The target is a Nudix hydrolase domain-containing protein, possibly a single domain of it.

Target sequence: MNPPARDLAQYIANRSHIVVKAAVRAENEQGELLLIQHAEHGHWRIPAGQMRPGEAIEDTAHRELWEETGWTTDHMTLEGLHSGPNLRHLHASGDEEYFVIAMFRAHIVQDSLVESRVNSEAGLKFFDLKSLPRLNDLSRLLLRYSEIE

Starting minibinder sequence: SRRRYRRRFRRLLRLFRRFIRRLLKFLGFSKREQREALRQARKRAKRIRKRHKGKGAVIALKAMMKRFVKYILYKYRRKLERRRRR

Predicted starting complex, target first:
């Protein structure tokens, strides 16, 4: 039996995309990792986001760090580039995204008193690397890659 | 009092938004880029008001202002680097 395979192939063919993202491993002077908590799931993640047309990927990293956390730094370097079938997201619509992720390392200088107060309500906190909270899958994978390096 | 610090916060935010508009204009950013920066400043100030009260909110606002200027200068540096590479 040959159901409407042509219609299905058309439907599927327009729903897979390669998406370039930047992710930021941001650490303070004490070596603590900056993480953002997802309100719905409670899982924590590193700052990350999609490259926009007209950006260089390092600009994406700076923009996502700024927009998601309110931090910026002059000390950001590219650590590596990650891709593969495990770096993907399936949308509820059936659309698939496969990621190419540029991983950046950033050094954050904190003003101790005020910046401690800014973190708590936004689900934004620096964590000791030995005591990381529950991470989403993508962050866990990316941080493993960084540790191997 | 709380009322005094609320007035101080509002005045400081108003002065800051005027400052960043002038800075961005001086550095040659477009009007669209200026409007986006002002929107971001207001958004970040709103978060601070939710999380902090009184003197603490004013202190947090000042810290945010400092980082915001630093981010604007990053964007300007990147603008210059792109011109050199043409």

Every structure and binding outcome here is a computational prediction, with no experimental measurement behind it.

## Mutant 1: K70T and Y71M

With K70T and Y71M, predicted affinity is far lower than for the template, the best design so far and initially the starting binder. No reliable binding pose emerges. In the binder's third helix, Lys70 only grazes the target, whereas Tyr71 packs against target His62, Arg63, Trp66 and Thr72. Losing that broad aromatic surface is the likelier cause, though the edits are not separated.

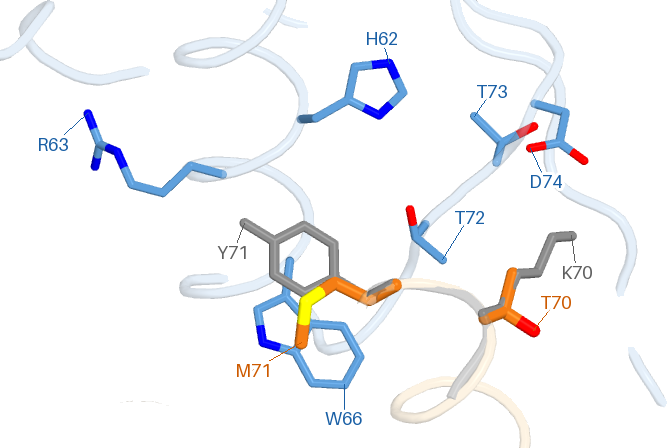
Y71M and K70T, overlaid on the earlier pose near target His62, Arg63, Trp66 and Thr72, with old side chains gray, new ones orange and target residues blue. Each close-up shows one of several predicted models, with close polar atoms joined by dashes; some don't hold up in repeat predictions, and the text doesn't count them.

## Mutant 2: R67I and R78S

R67I with R78S sharply decreases predicted affinity and leaves no dependable pose. In the template, binder Arg67 hydrogen-bonds to the backbone of target Gly70, packs on Trp71 and forms a salt bridge with Glu115. Binder Arg78 pairs with the target's acidic Glu58 and Asp59. Neither replacement offers arginine's reach or charge, so either loss could matter.

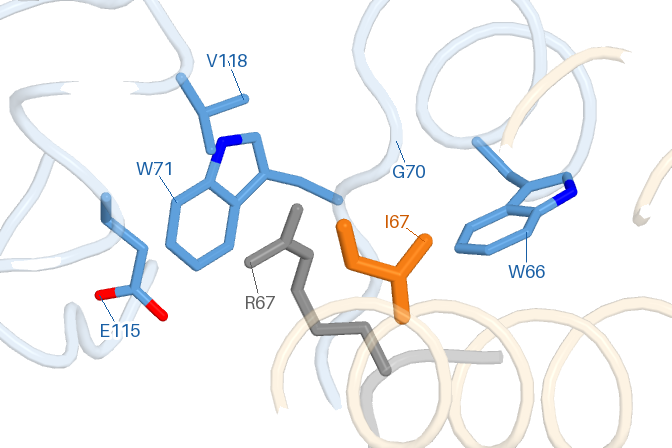
R67I, overlaid on the earlier pose near target Gly70, Trp71 and Glu115.

## Mutant 3: I59A and K70T

Predicted affinity is lower with I59A and K70T. The smaller Ala59, in the third helix, packs on target Val118 instead of Val114, and binder Thr70 rests on target Thr72. Binder Arg44 gains a salt bridge to target Glu121, yet the design still falls behind. A pose survives with K70T here, which points toward Y71M as the main problem in mutant 1.

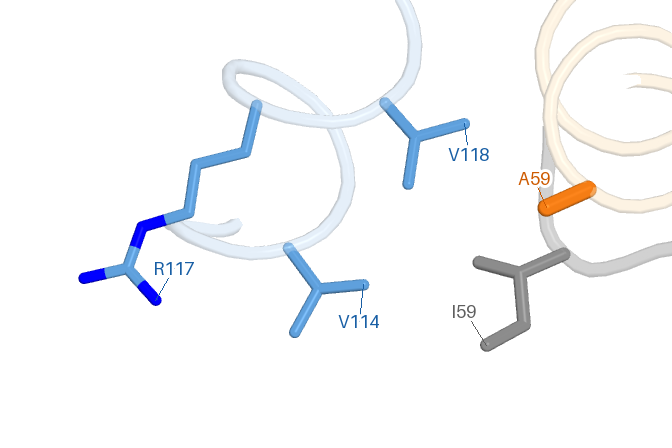
I59A beside target Val114, Arg117 and Val118.

## Mutant 4: K70E and R78E

Combining K70E and R78E makes predicted affinity much lower, and the binder cannot be placed with confidence. Both edits reverse a charge near acidic target residues: Asp74 for binder position 70, and Glu58 and Asp59 for position 78. Repulsion in place of attraction is a plausible explanation.

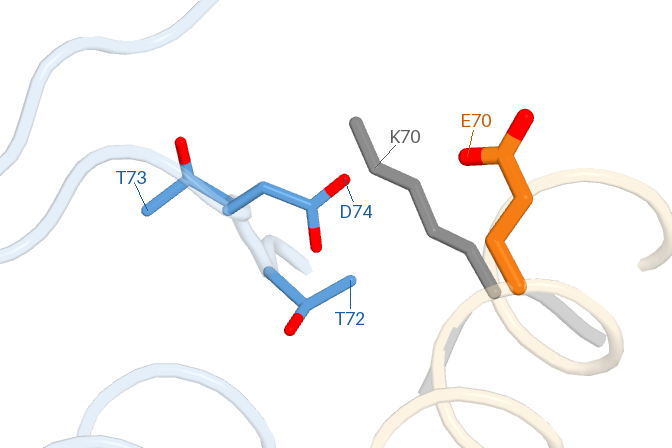
K70E, overlaid on the earlier pose near target Thr72, Thr73 and Asp74.

## Mutant 5: Q40N and R67F

For Q40N with R67F, predicted affinity decreases steeply, again without a trustworthy pose. Gln40, in the binder's second helix, only brushes target Trp66, so the loss of binder Arg67 is the stronger suspect. Phenylalanine could pack against target Trp71, but its rigid, uncharged ring cannot reproduce arginine's polar contacts.

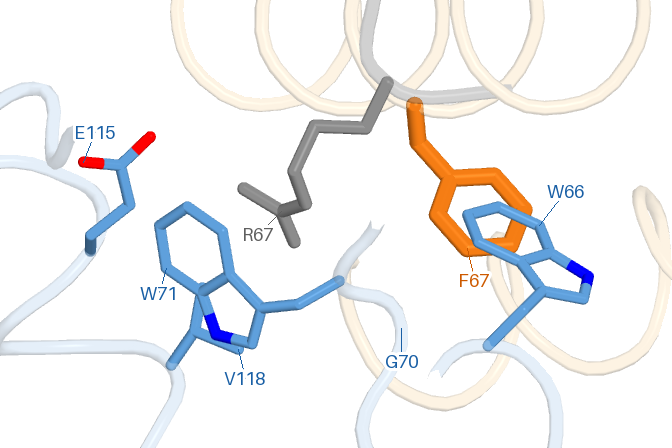
R67F, overlaid on the earlier pose near target Gly70, Trp71 and Glu115.

## Mutant 6: I59E and F68A

With I59E and F68A, predicted affinity increases, and this mutant becomes the template. Both third-helix positions keep their partners: Glu59 packs on target Val114, and Ala68 on target Trp66. The contacts therefore do not explain the gain. Alanine may fit more easily against the bulky tryptophan, or glutamate may temper the binder's strong positive charge.

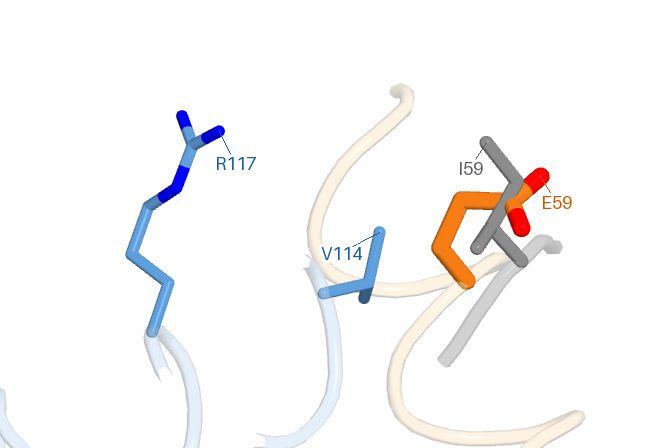
I59E beside target Val114 and Arg117.

## Mutant 7: R78H

R78H alone gives a much lower predicted affinity. Binder Arg78 packs on and forms salt bridges with target Glu58 and Asp59, while the shorter, mostly neutral histidine keeps no stable contact. New salt bridges from binder Lys70 to target Asp74 and from binder Arg77 to target Asp59 do not compensate. This acidic patch appears to favor a long, positive side chain at position 78.

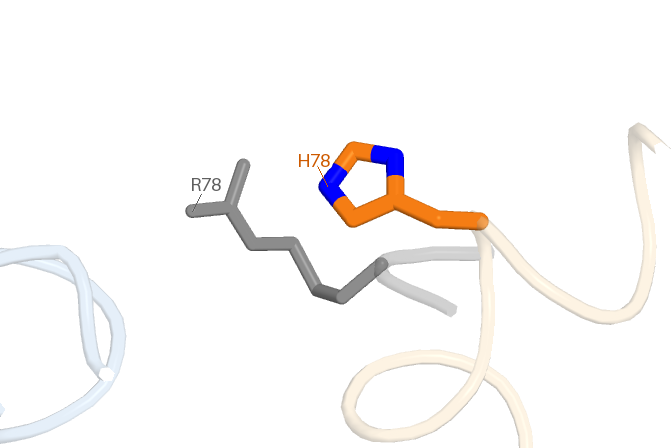
R78H, with the old binder overlaid on the new pose and no target residue close enough to be drawn.

## Mutant 8: A68W and R77Y

Predicted affinity decreases with A68W and R77Y. Binder Trp68 packs on target Trp66 as alanine did, so the extra bulk brings no new partner. Further along the third helix, Tyr77 gives up arginine's salt bridge to target Asp74, and elsewhere binder Arg44 stops packing on target Gly70. Crowding or the lost charge pair could be responsible.

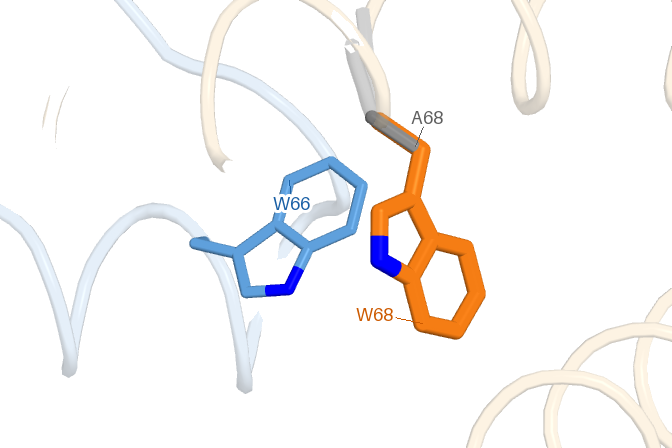
A68W beside target Trp66.

## Mutant 9: E59R and R78M

The pair E59R and R78M has lower predicted affinity than the template. Binder Arg59 still packs on target Val114, but Met78 only skims target Asp59. Methionine is long but uncharged, and the missing salt bridges to target Glu58 and Asp59 probably account for part of the decrease.

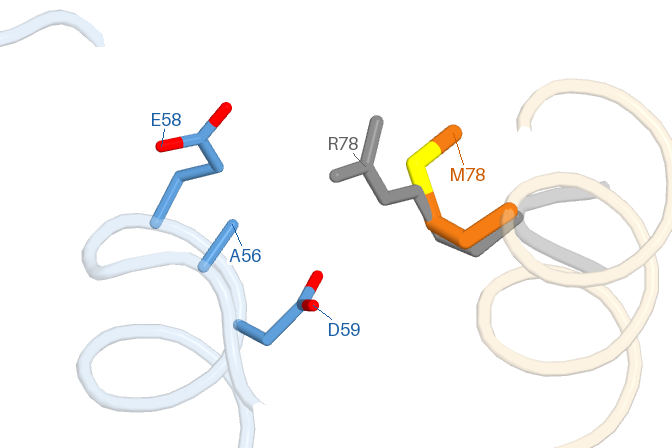
R78M near target Ala56, Glu58 and Asp59.

## Mutant 10: R51F and H52F

R51F and H52F together decrease predicted affinity greatly. Phe51, in the second helix, turns arginine's marginal contact into packing on target Glu121 and Ala122. Phe52, in the following loop, adds target Val114 to histidine's contact with Val118. Meanwhile, binder Glu59 and Ala63 lose their packing on target Val114 and Glu115, respectively, suggesting that the rings displace the neighboring helix.

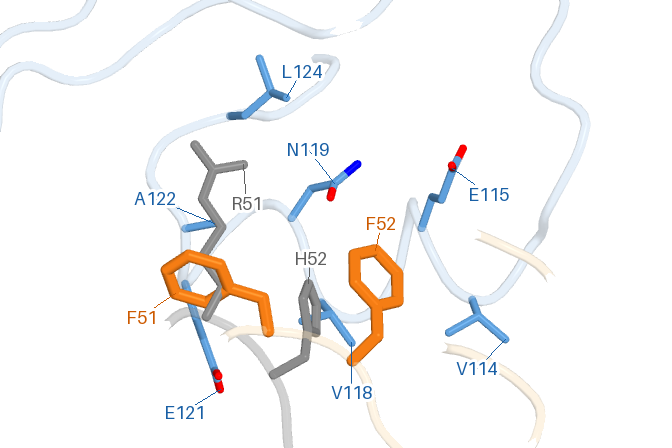
R51F and H52F near target Val114, Val118, Glu121 and Ala122.

## Mutant 11: R67I and Y71Q

With R67I and Y71Q, predicted affinity is far lower and no credible pose remains. Binder Arg67 and Tyr71, one helical turn apart, together cover the target from His62 to Thr72. Isoleucine removes the polar contacts of the first, and glutamine the aromatic face of the second, so the center of the interface is probably weakened twice.

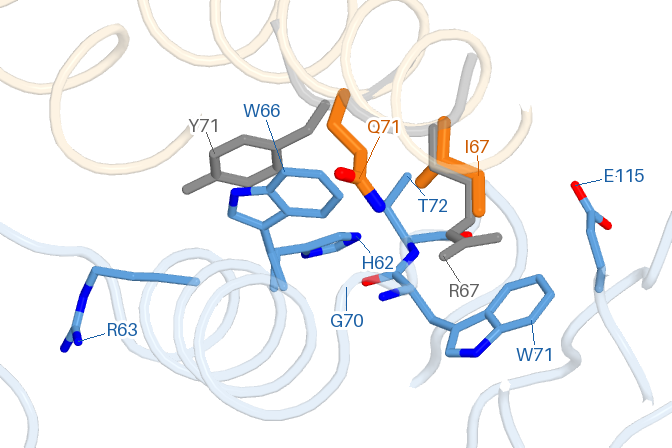
R67I and Y71Q, overlaid on the earlier pose near target His62, Trp66, Trp71 and Glu115.

## Mutant 12: M64L and R67E

M64L with R67E decreases predicted affinity. In the third helix, Leu64 packs on target Trp66, which methionine hardly reached. Binder Glu67 keeps the packing on target Trp71 and hydrogen-bonds to Thr72, but loses the links to Gly70 and Glu115. Binder Arg44 also shifts its backbone hydrogen bonds from target Trp66 and Glu67 to Glu68 and Thr69. A negative charge near target Glu115 may outweigh the new contacts.

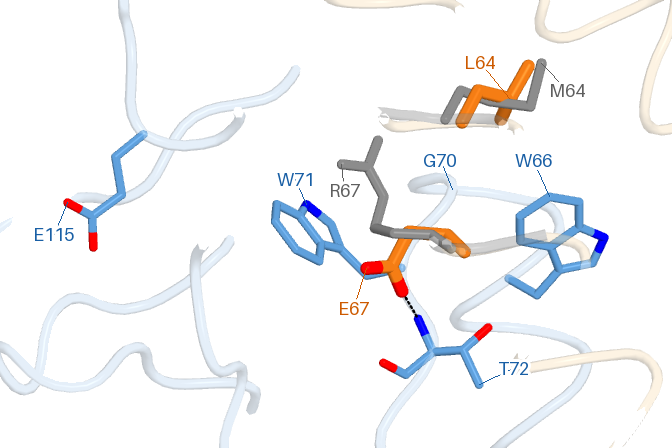
R67E and M64L near target Trp66, Trp71, Thr72 and Glu115.

## Mutant 13: R44V and H52N

Predicted affinity is about the same with R44V and H52N, and the template is kept. Arg44, in the second helix, hydrogen-bonds to the backbone of target Trp66 and Glu67, whereas valine only packs on Glu67. Binder Asn52 contacts target Ala122 instead of Val118. The pose shifts, giving target Glu67 a hydrogen bond from binder Gln40 and a salt bridge from binder Lys43, which may offset the losses.

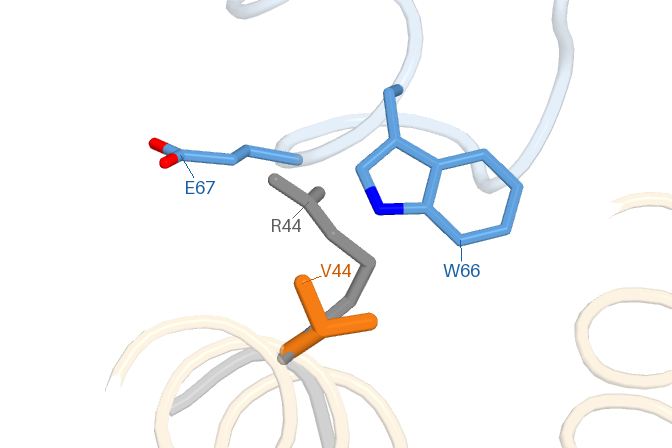
R44V near target Trp66 and Glu67, with the old binder overlaid on the new pose.

## Mutant 14: R44G and A60R

R44G and A60R bring a large decrease in predicted affinity. Binder Gly44 has no lasting target contact, and Arg60, in the third helix, merely grazes target Glu115 and Ser116. Glycine removes even the packing that valine retained and tends to destabilize helices, making it the likelier cause.

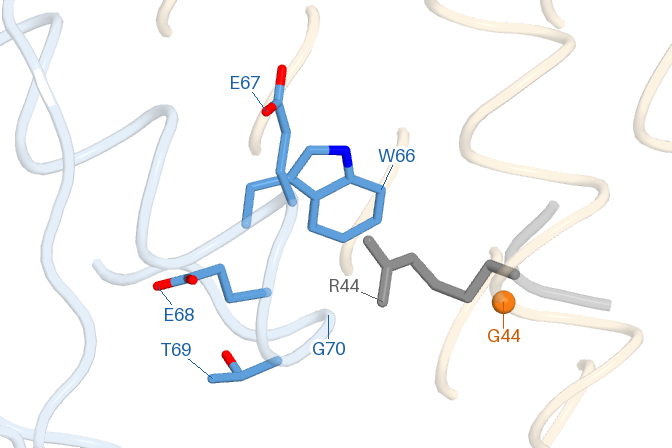
R44G near target Trp66, Glu67 and Gly70.

## Mutant 15: R44H

With R44H alone, predicted affinity is higher, and the edit joins the template. Histidine keeps the hydrogen bond to the backbone of target Trp66 and the packing on Trp66, Glu67 and Gly70, but loses the bond to Glu67. Binder Lys43 and Arg47 now hydrogen-bond to the backbone of target Glu67 and Glu68, respectively. The compact ring may let these neighbors reach the exposed carbonyls at the end of the target helix.

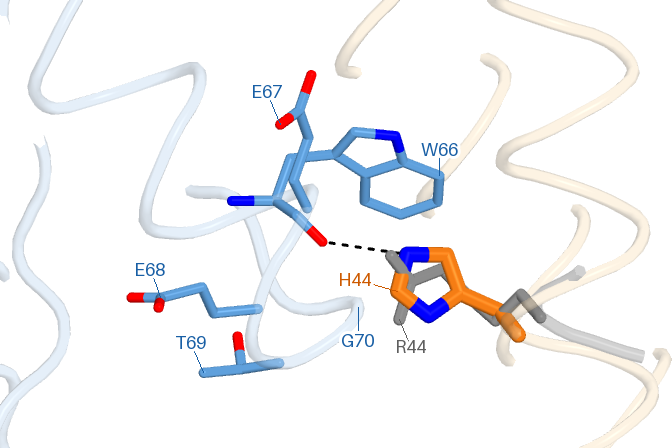
R44H beside target Trp66, Glu67, Glu68 and Gly70.

## Mutant 16: Q40K and R78V

Predicted affinity is lower for Q40K with R78V. Binder Lys40 packs on target Glu67 as glutamine did, while binder Lys43 loses its hydrogen bond there. Binder Val78 touches target Asp59 but cannot form arginine's salt bridges, which probably costs more than is gained elsewhere, including a salt bridge from binder Lys70 to target Asp74.

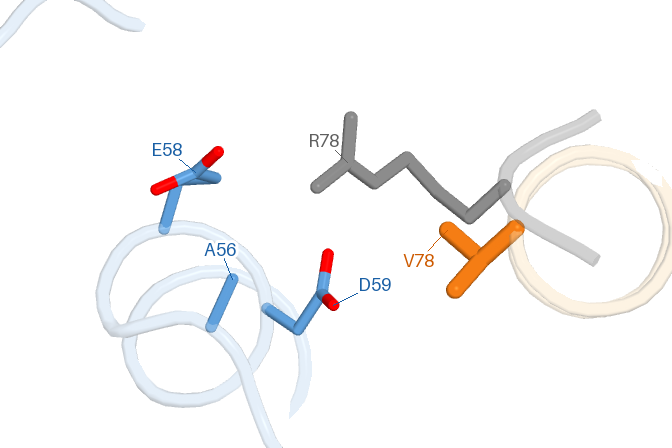
R78V near target Ala56, Glu58 and Asp59.

## Mutant 17: R51N and R82Y

R51N and R82Y increase predicted affinity, and both enter the template. Each replaces an arginine that scarcely meets the target. Binder Asn51 packs on target Glu121 and hydrogen-bonds to the backbone of Ala122, while Tyr82, late in the third helix, hydrogen-bonds to target Asp59. Either new bond could contribute, even though binder Tyr71 loses its packing on target Thr72.

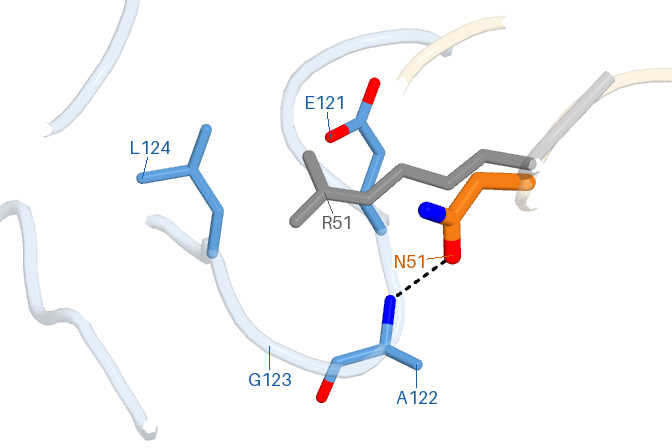
R51N beside target Glu121, Ala122 and Leu124.

## Mutant 18: R67M and Y82V

R67M with Y82V leaves predicted affinity essentially unchanged, so neither edit is adopted. Binder Met67 trades arginine's hydrogen bond and salt bridge for packing on target Trp71, Thr72 and Val114. Binder Val82 loses contact with target Asp59, while binder Lys66 gains a salt bridge to target Asp111. A long, flexible side chain may thus suffice at position 67, and the Tyr82 hydrogen bond appears dispensable in this setting.

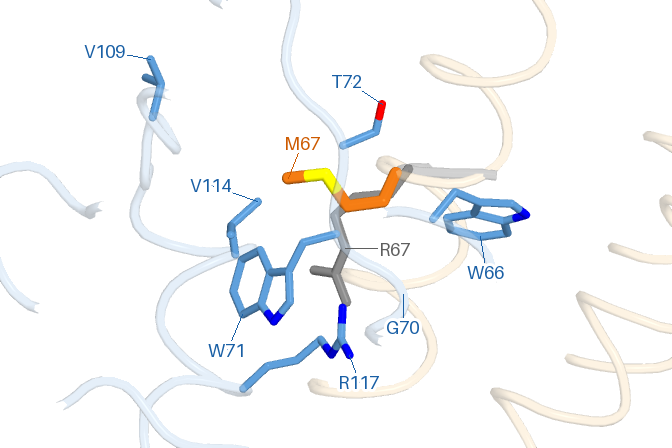
R67M beside target Trp71, Thr72 and Val114.

## The final design

The best design is mutant 17, which carries R44H, R51N, I59E, F68A and R82Y. Its predicted affinity is much higher than that of the starting binder, and its interface is modelled with confidence.

Final sequence: SRRRYRRRFRRLLRLFRRFIRRLLKFLGFSKREQREALRQARKHAKRIRKNHKGKGAVEALKAMMKRAVKYILYKYRRKLEYRRRR

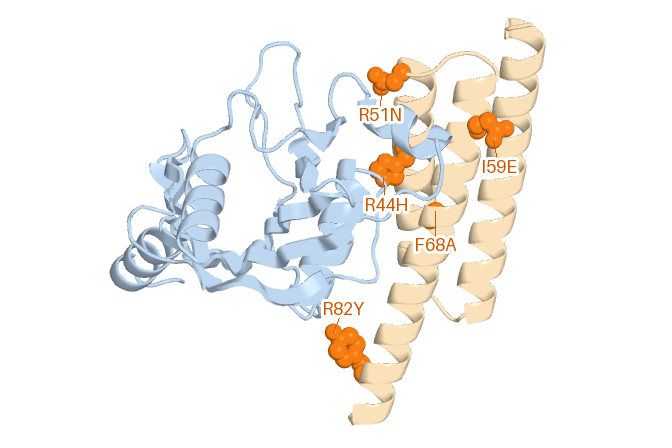
The final complex, with the target pale blue, the binder pale orange and side chains that differ from the start as orange spheres.

## What the predictions favor

The predictions favor a binder whose second and third helices meet around target Trp66. The clearest evidence, from single edits, supports arginine at binder position 78 against target Glu58 and Asp59, and histidine at position 44, where it packs and hydrogen-bonds at the end of the target helix.

Paired edits suggest keeping binder Tyr71 against target His62, Arg63 and Trp66, and a long, flexible arginine or methionine at binder position 67 beside target Trp71. They also support glutamate at binder position 59 together with alanine at 68, and asparagine at 51 together with tyrosine at 82, without showing which member of each pair matters.

The predictions disfavor neutral or acidic residues at binder position 78 and the loss of the ring at 71. With less certainty, they argue against isoleucine, phenylalanine or glutamate at 67, glycine at 44, tryptophan at 68, and phenylalanines at both 51 and 52, where added packing comes at the expense of existing contacts.